Reading mutations in a nanobody against a DUF4352 protein

The target is a bacterial DUF4352 domain-containing protein.

Target sequence: MIDTNAQGTNEAGVTARVKSVTISDDATVLGVVLSFDSRATNYVELADADTYLSYGDNQRLHLRQIADNPYLRISNGQSLTGELVFPGAIPVDTKEISLVFNDGNEGSDTSAPGLVVTVPLAAQ

Starting nanobody, numbered sequentially along the chain: QVQLVESGGGLVQVGGSLRLSCVVSGSISGISVIGWYRQAPGKRREMVADIAKDGRPNYAGSVKGRFTISRDNAKKTSYLQMNNVKPEDTGVYYCRLFGTDNYWGQGTQVTVSS

In silico complex, binder last:
């Protein structure tokens, strides 16, 4: 398990903080805190469009949906703390990954905003 | 070089049962999670269930208790047992393979009639 403080925000009012990364043979798991604060809307869905980890030269591990919250809905004024699971393996020498929410959507989208969080894995 | 082929779809009456199969063929390493998704006309594609290599399942709330997912790693096959089907279960059911690559099958139609 790698502790991290990587985070990002978008214009819609989403903040995503990546607290940890666990790399195994079968999955890469990110511990996250996702929050949403907006003057415009009651909620967003952070995994409505393609949502994945990006690593290396255009390689992707897609998010395994959470059964109780498959689109990662976050109500205005609330935070979601949990784990995001990306089945598959990444190379052990990977120095950086990107967490990509709603690929192709603008960060200002009011219902399914895009967001990219770059996560350095480099204590090595 | 990797193919996912779904079968077992068809017409089923409300309250009935149907069993879907997904066979993975071709050269692939690291099959991690096999999933079933569905799409009704005018709706977005939604997760139904998926199953990890060790057999741990994950179900959408709308199917929990009615559907059972399983896999046979030796046969590279996943099964979706659909019990007590409802009209909202109508749609095209797709098999999806997670891993280093992301593959989809062509889909099999399930139609629930009253």

All structures and effects on binding described here are computed estimates, and none has been tested by experiment.

What happens when the starting nanobody, our first incumbent, receives D50→W in CDR2 and T100→Y in CDR3?

Prediction: The pair severely impairs binding. In the incumbent, D50 lies against target R64 and forms a salt bridge with it, while T100 skims target Y55, R60 and L61. The mutant cannot be placed reliably on the target. Tryptophan is bulky and uncharged, a plausible mismatch for that site, though the tyrosine may contribute.

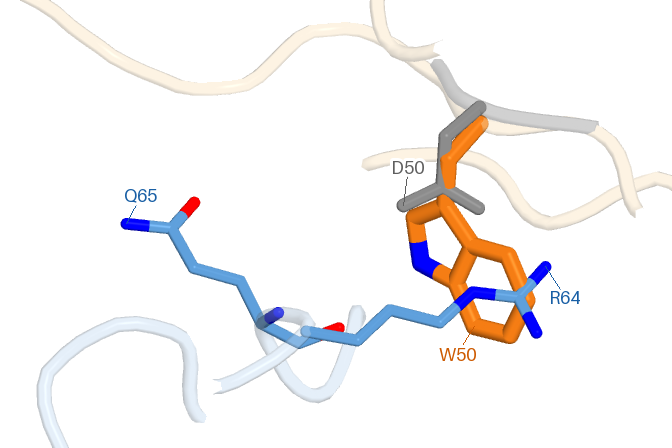
D50→W is overlaid on the incumbent's pose near target R64 and Q65, with the old side chain gray, the new one orange and target residues blue. Each close-up shows one of several predicted models, with close polar atoms joined by dashes; the text counts only contacts that most of the models share.

How does CDR2 respond to D50→K with I51→E?

Prediction: The mutations are highly damaging, and no dependable binding mode emerges. Lysine would put a positive charge beside target R64, likely turning attraction into repulsion. Binder I51 hardly reaches R64, so a glutamate there may be poorly placed to compensate.

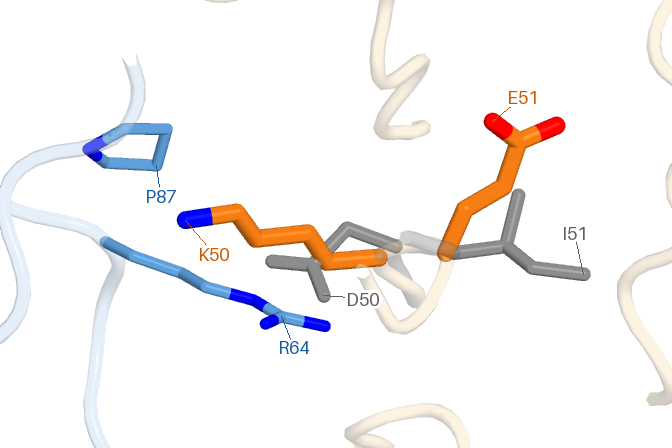
D50→K and I51→E are overlaid on the incumbent's pose near target R64 and P87.

What about S32→T in CDR1, R56→Y in CDR2 and F98→W in CDR3?

Prediction: Binding is impaired. Binder position 32 trades a hydrogen bond to the backbone of target D26 for simple contact, and position 56 stays marginal. W98 keeps the phenylalanine's contacts with target H62, R64 and P87 and adds hydrogen bonds to the H62 and L63 backbone, while binder Y37 gains one to target Q65. Extra hydrogen bonds evidently do not guarantee a better design.

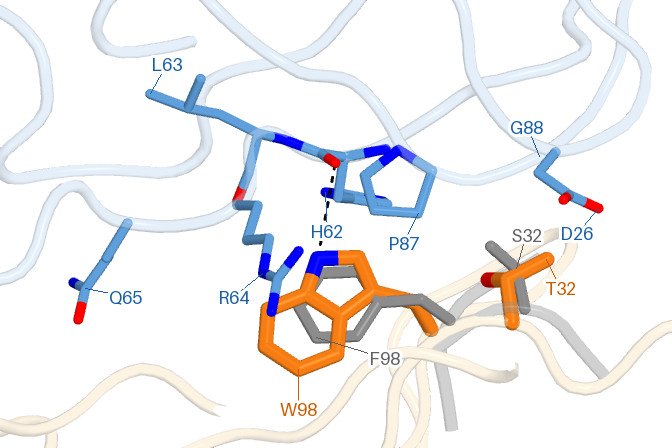
F98→W and S32→T are shown with target D26, H62, L63, R64 and P87.

Suppose we combine I31→W in CDR1 with F98→L in CDR3?

Prediction: This combination improves binding and becomes the incumbent. Neither residue at binder position 31 makes lasting contact with the target. L98 rests on target H62, R64 and P87 as phenylalanine did, and binder T100 gains a hydrogen bond to the backbone of target A89. A smaller hydrophobic side chain may let CDR3 settle better, but the two mutations cannot be separated.

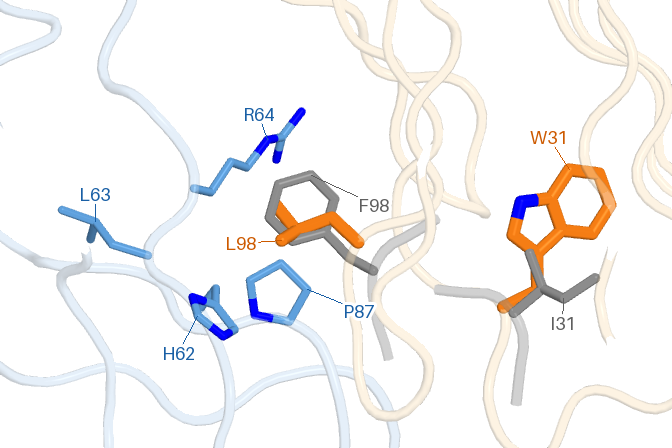
F98→L and I31→W are shown with target H62, L63, R64 and P87.

What follows from K53→Y in CDR2 with G99→E and N102→R in CDR3?

Prediction: Binding is greatly impaired, leaving the complex uncertain. The mutations remove binder K53's salt bridge to target D26 and replace N102, which hydrogen-bonds to target H62. They also put a charged side chain where binder G99 passes target L61, P87 and G88. Any of these could be responsible.

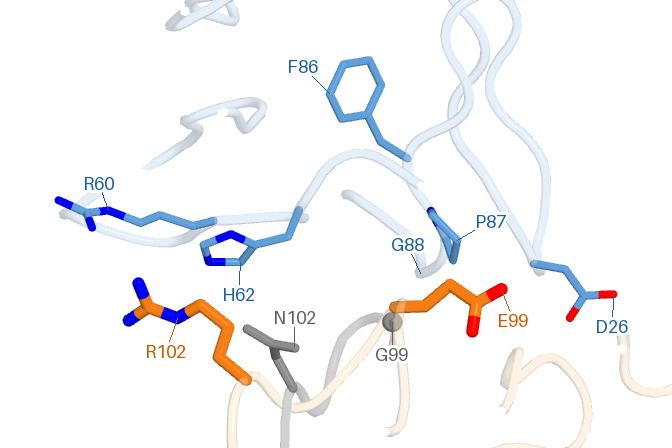
G99→E and N102→R are overlaid on the incumbent's pose near target R60, H62, P87 and G88.

How does D50→E fare alongside G99→Y?

Prediction: The pair is very damaging, with no trustworthy placement on the target. Glutamate preserves the charge facing target R64 but lengthens the side chain. Tyrosine adds a large ring where glycine skirted target P87 and G88. Both could disturb a close fit.

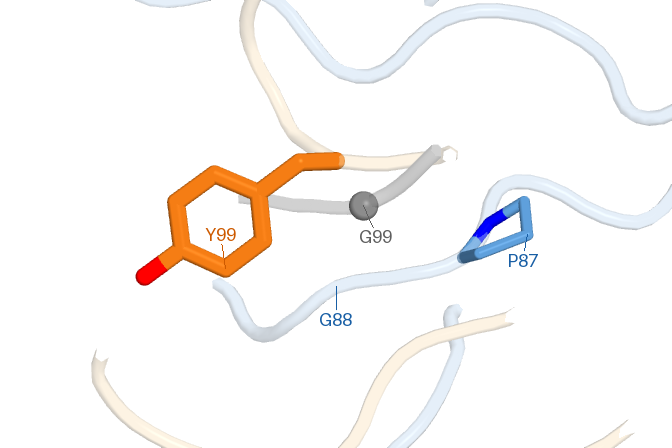
G99→Y is overlaid on the incumbent's pose near target P87 and G88.

What do A52→G and Y59→F do in CDR2?

Prediction: They are tolerated, with about the same binding, so the incumbent stays. Before and after, binder position 52 only brushes target R64, and position 59 target A67. The lost methyl and hydroxyl groups seem to matter little, even though binder S32 gives up its hydrogen bond to target D26.

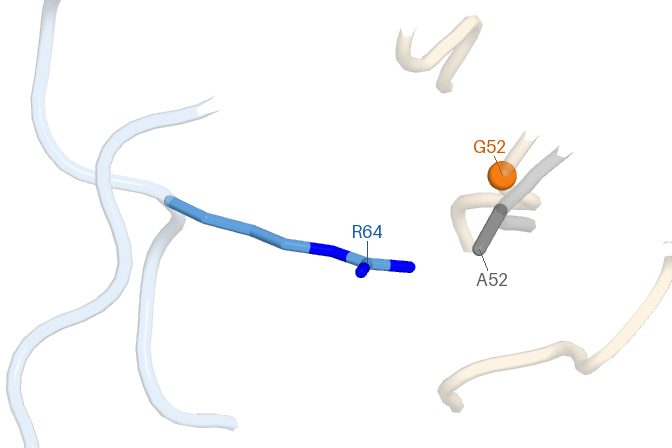
A52→G is shown with target R64.

And if CDR3 takes G99→A and N102→E?

Prediction: These mutations impair binding. A99 remains peripheral, and E102 still hydrogen-bonds to target H62. The losses lie elsewhere: binder L98 leaves H62, and hydrogen bonds disappear between binder T100 and target A89 and between framework M47 and target Q65. Perhaps the loop shifts, since glycine permits backbone shapes that alanine resists.

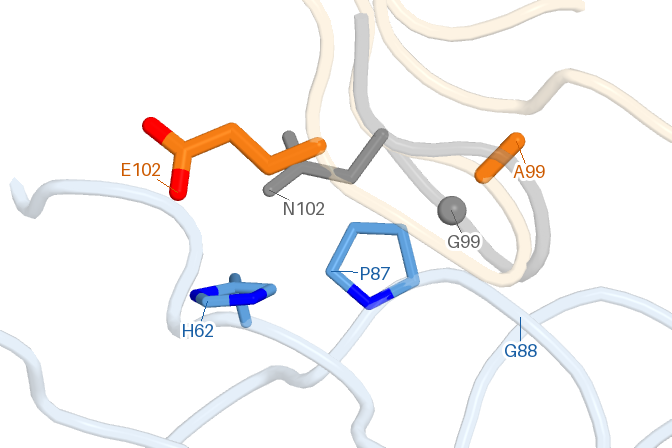
G99→A and N102→E are shown with target H62, P87 and G88.

Where do D50→P, G99→K and T100→Y lead together?

Prediction: They impair binding drastically, and the mutant finds no convincing orientation. Proline cannot form the salt bridge to target R64 and may distort the binder's strand. CDR3 also gains bulk where G99 skimmed target P87 and T100 bonded to the backbone of target A89.

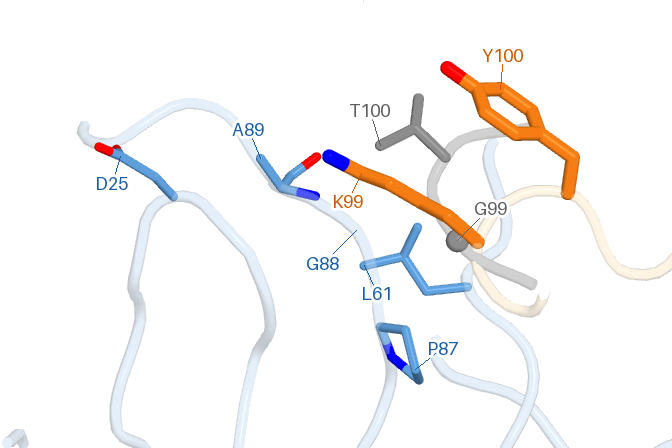
G99→K and T100→Y are overlaid on the incumbent's pose near target L61, P87, G88 and A89.

What is the effect of V33→W in CDR1 with D50→Q?

Prediction: The effect is severely damaging, and the binding mode becomes unclear. Binder V33 nestles against target R64 and P87, where tryptophan may not fit. Glutamine can hydrogen-bond but lacks the charge that D50 offers R64.

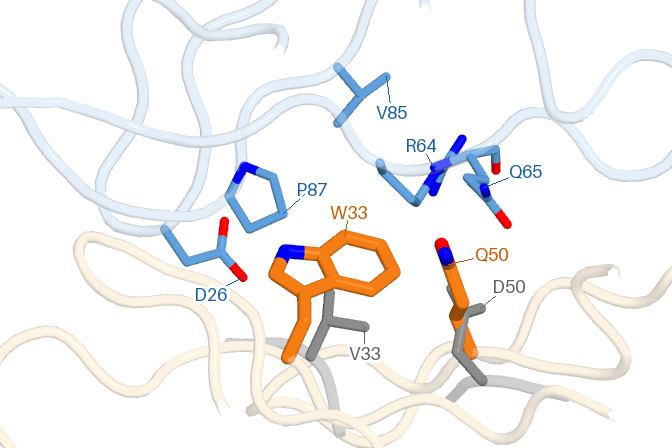
V33→W and D50→Q are shown with target D26, R64, Q65 and P87.

How about G30→S in CDR1 with A52→D and N58→Q in CDR2?

Prediction: The set is advantageous and becomes the incumbent. Binder N58 had only grazed target R64, whereas the longer Q58 hydrogen-bonds to the backbone of target Q65 and A67 and leans on A67. Binder K53 also closes on target D26, although M47 loses its bond to target Q65. S30 has no stable target contact, and D52 only brushes R64. Glutamine's reach is an appealing explanation, but no mutant isolates it.

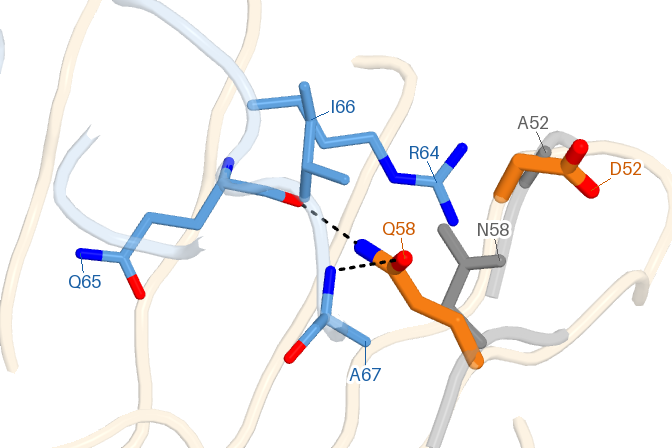
N58→Q and A52→D are shown with target R64, Q65, I66 and A67.

What comes of pairing D50→E with T100→S?

Prediction: Binding is strongly impaired. E50 keeps the salt bridge to target R64 but loses aspartate's snug contact, and S100 skims less of the target than threonine did, no longer reaching Y55 or P87. Charge alone may be insufficient at binder position 50, though the serine could share the blame.

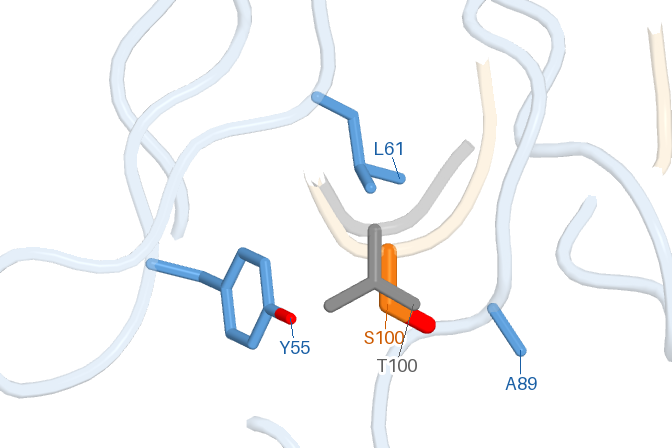
T100→S is shown with target Y55, L61 and A89.

What if V33→I joins R96→G and T100→V in CDR3?

Prediction: The combination is highly damaging. I33 retains valine's contacts with target R64 and P87. G96 loses the arginine's slight contact with target H62 and L63, and V100 brushes only target R60 and L61. These modest changes do not explain so large a decline.

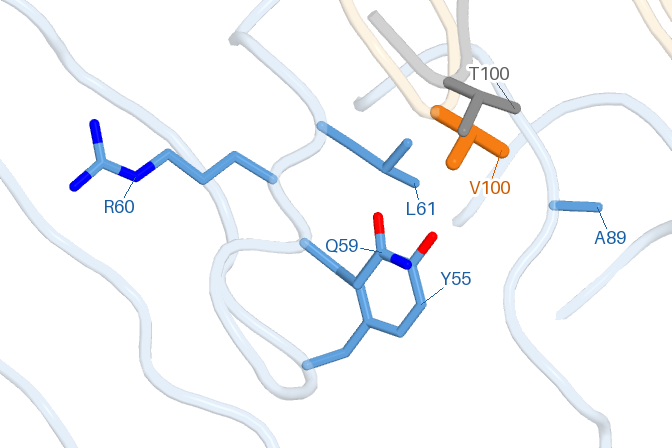
T100→V is shown with target Y55, R60, L61 and A89.

How does the incumbent take Q58→S, Y59→D and G99→Q?

Prediction: Binding is sharply impaired. S58 lacks glutamine's hydrogen bonds to the backbone of target Q65 and A67, probably because it is too short. Binder positions 59 and 99 remain at the fringe, though either mutation could alter the local shape.

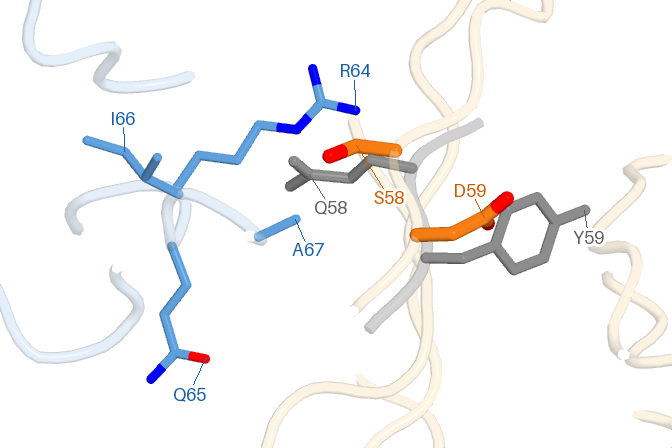
Q58→S and Y59→D are shown with target R64, Q65, I66 and A67.

What do R56→T, L98→V and N102→E bring?

Prediction: Together they are very damaging. Binder T56 gains a backbone hydrogen bond to target R64, binder D52 gains a salt bridge to it, and E102 stays against target H62. However, the shorter V98 rests on H62 in place of R64 and P87. Losing that hydrophobic fit may outweigh the polar gains.

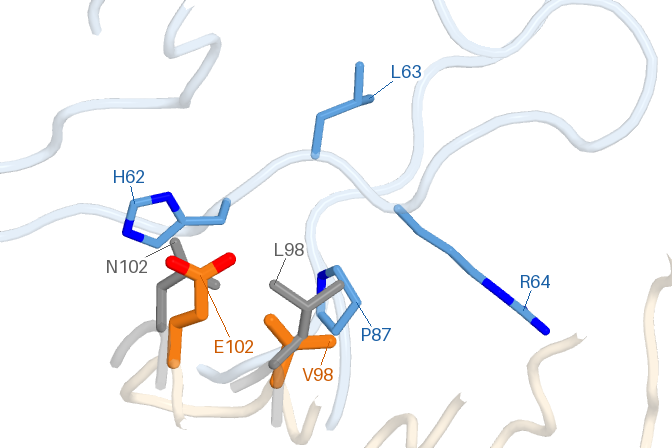
L98→V and N102→E are shown with target H62, L63, R64 and P87.

What results from S32→R, D50→P and L98→Y?

Prediction: The mutations greatly impair binding, leaving no reliable model of the complex. The salt bridge from binder D50 to target R64 is again removed. Larger side chains also replace L98, against target R64 and P87, and S32, near target D26, P87 and G88, so crowding is possible.

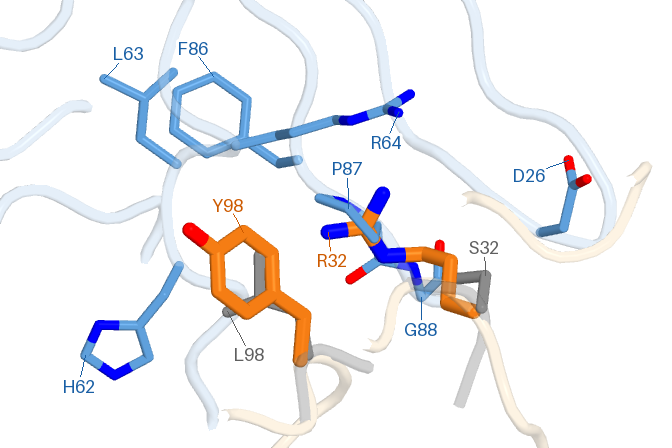
L98→Y and S32→R are overlaid on the incumbent's pose near target D26, H62, R64 and P87.

And what of S32→A with L98→K?

Prediction: The pair is severely damaging, and the nanobody's placement is uncertain. Alanine removes a hydroxyl that lay only loosely near target D26. Lysine seems the likelier cause, since it brings a positive charge to leucine's hydrophobic contact with target R64 and P87.

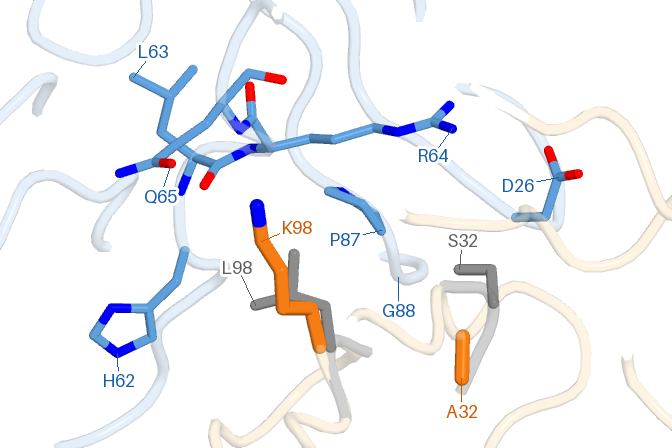
L98→K and S32→A are overlaid on the incumbent's pose near target D26, H62, R64 and P87.

The best design carries G30→S, I31→W, A52→D, N58→Q and F98→L. It is predicted to bind far better than the starting nanobody, and its interface is modeled with confidence.

Final sequence: QVQLVESGGGLVQVGGSLRLSCVVSGSISSWSVIGWYRQAPGKRREMVADIDKDGRPQYAGSVKGRFTISRDNAKKTSYLQMNNVKPEDTGVYYCRLLGTDNYWGQGTQVTVSS

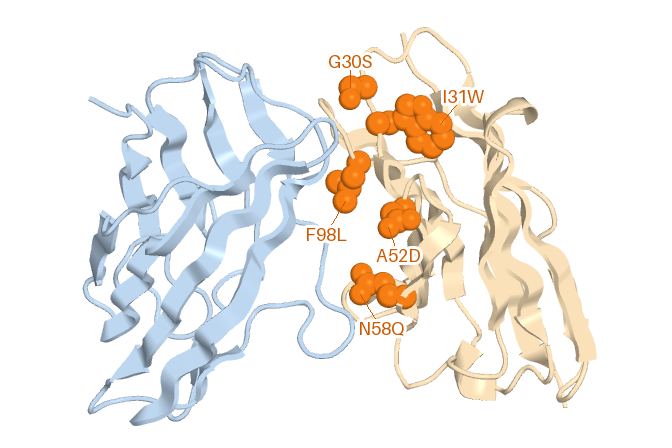
The final complex shows the target in pale blue, the binder in pale orange and side chains that differ from the start as orange spheres.

What, then, does this target want? The predictions favor a close fit around target R64 and P87: a short acidic aspartate at binder position 50, a compact hydrophobic valine at 33 and leucine at 98. Around this center, they favor binder Q58 reaching the backbone of target Q65 and A67, K53 pairing with target D26, and N102 against target H62. The framework contributes too, with binder R44 forming salt bridges to target E45 and D48, binder R45 bonding through its backbone to target Y71, and binder M47 resting on target A67.

The predictions argue against replacing binder D50, even with glutamate, against adding a side chain at G99 or exchanging T100, and against charge or extra bulk at 98. Because every mutant combines mutations, these preferences remain inferences from recurring patterns.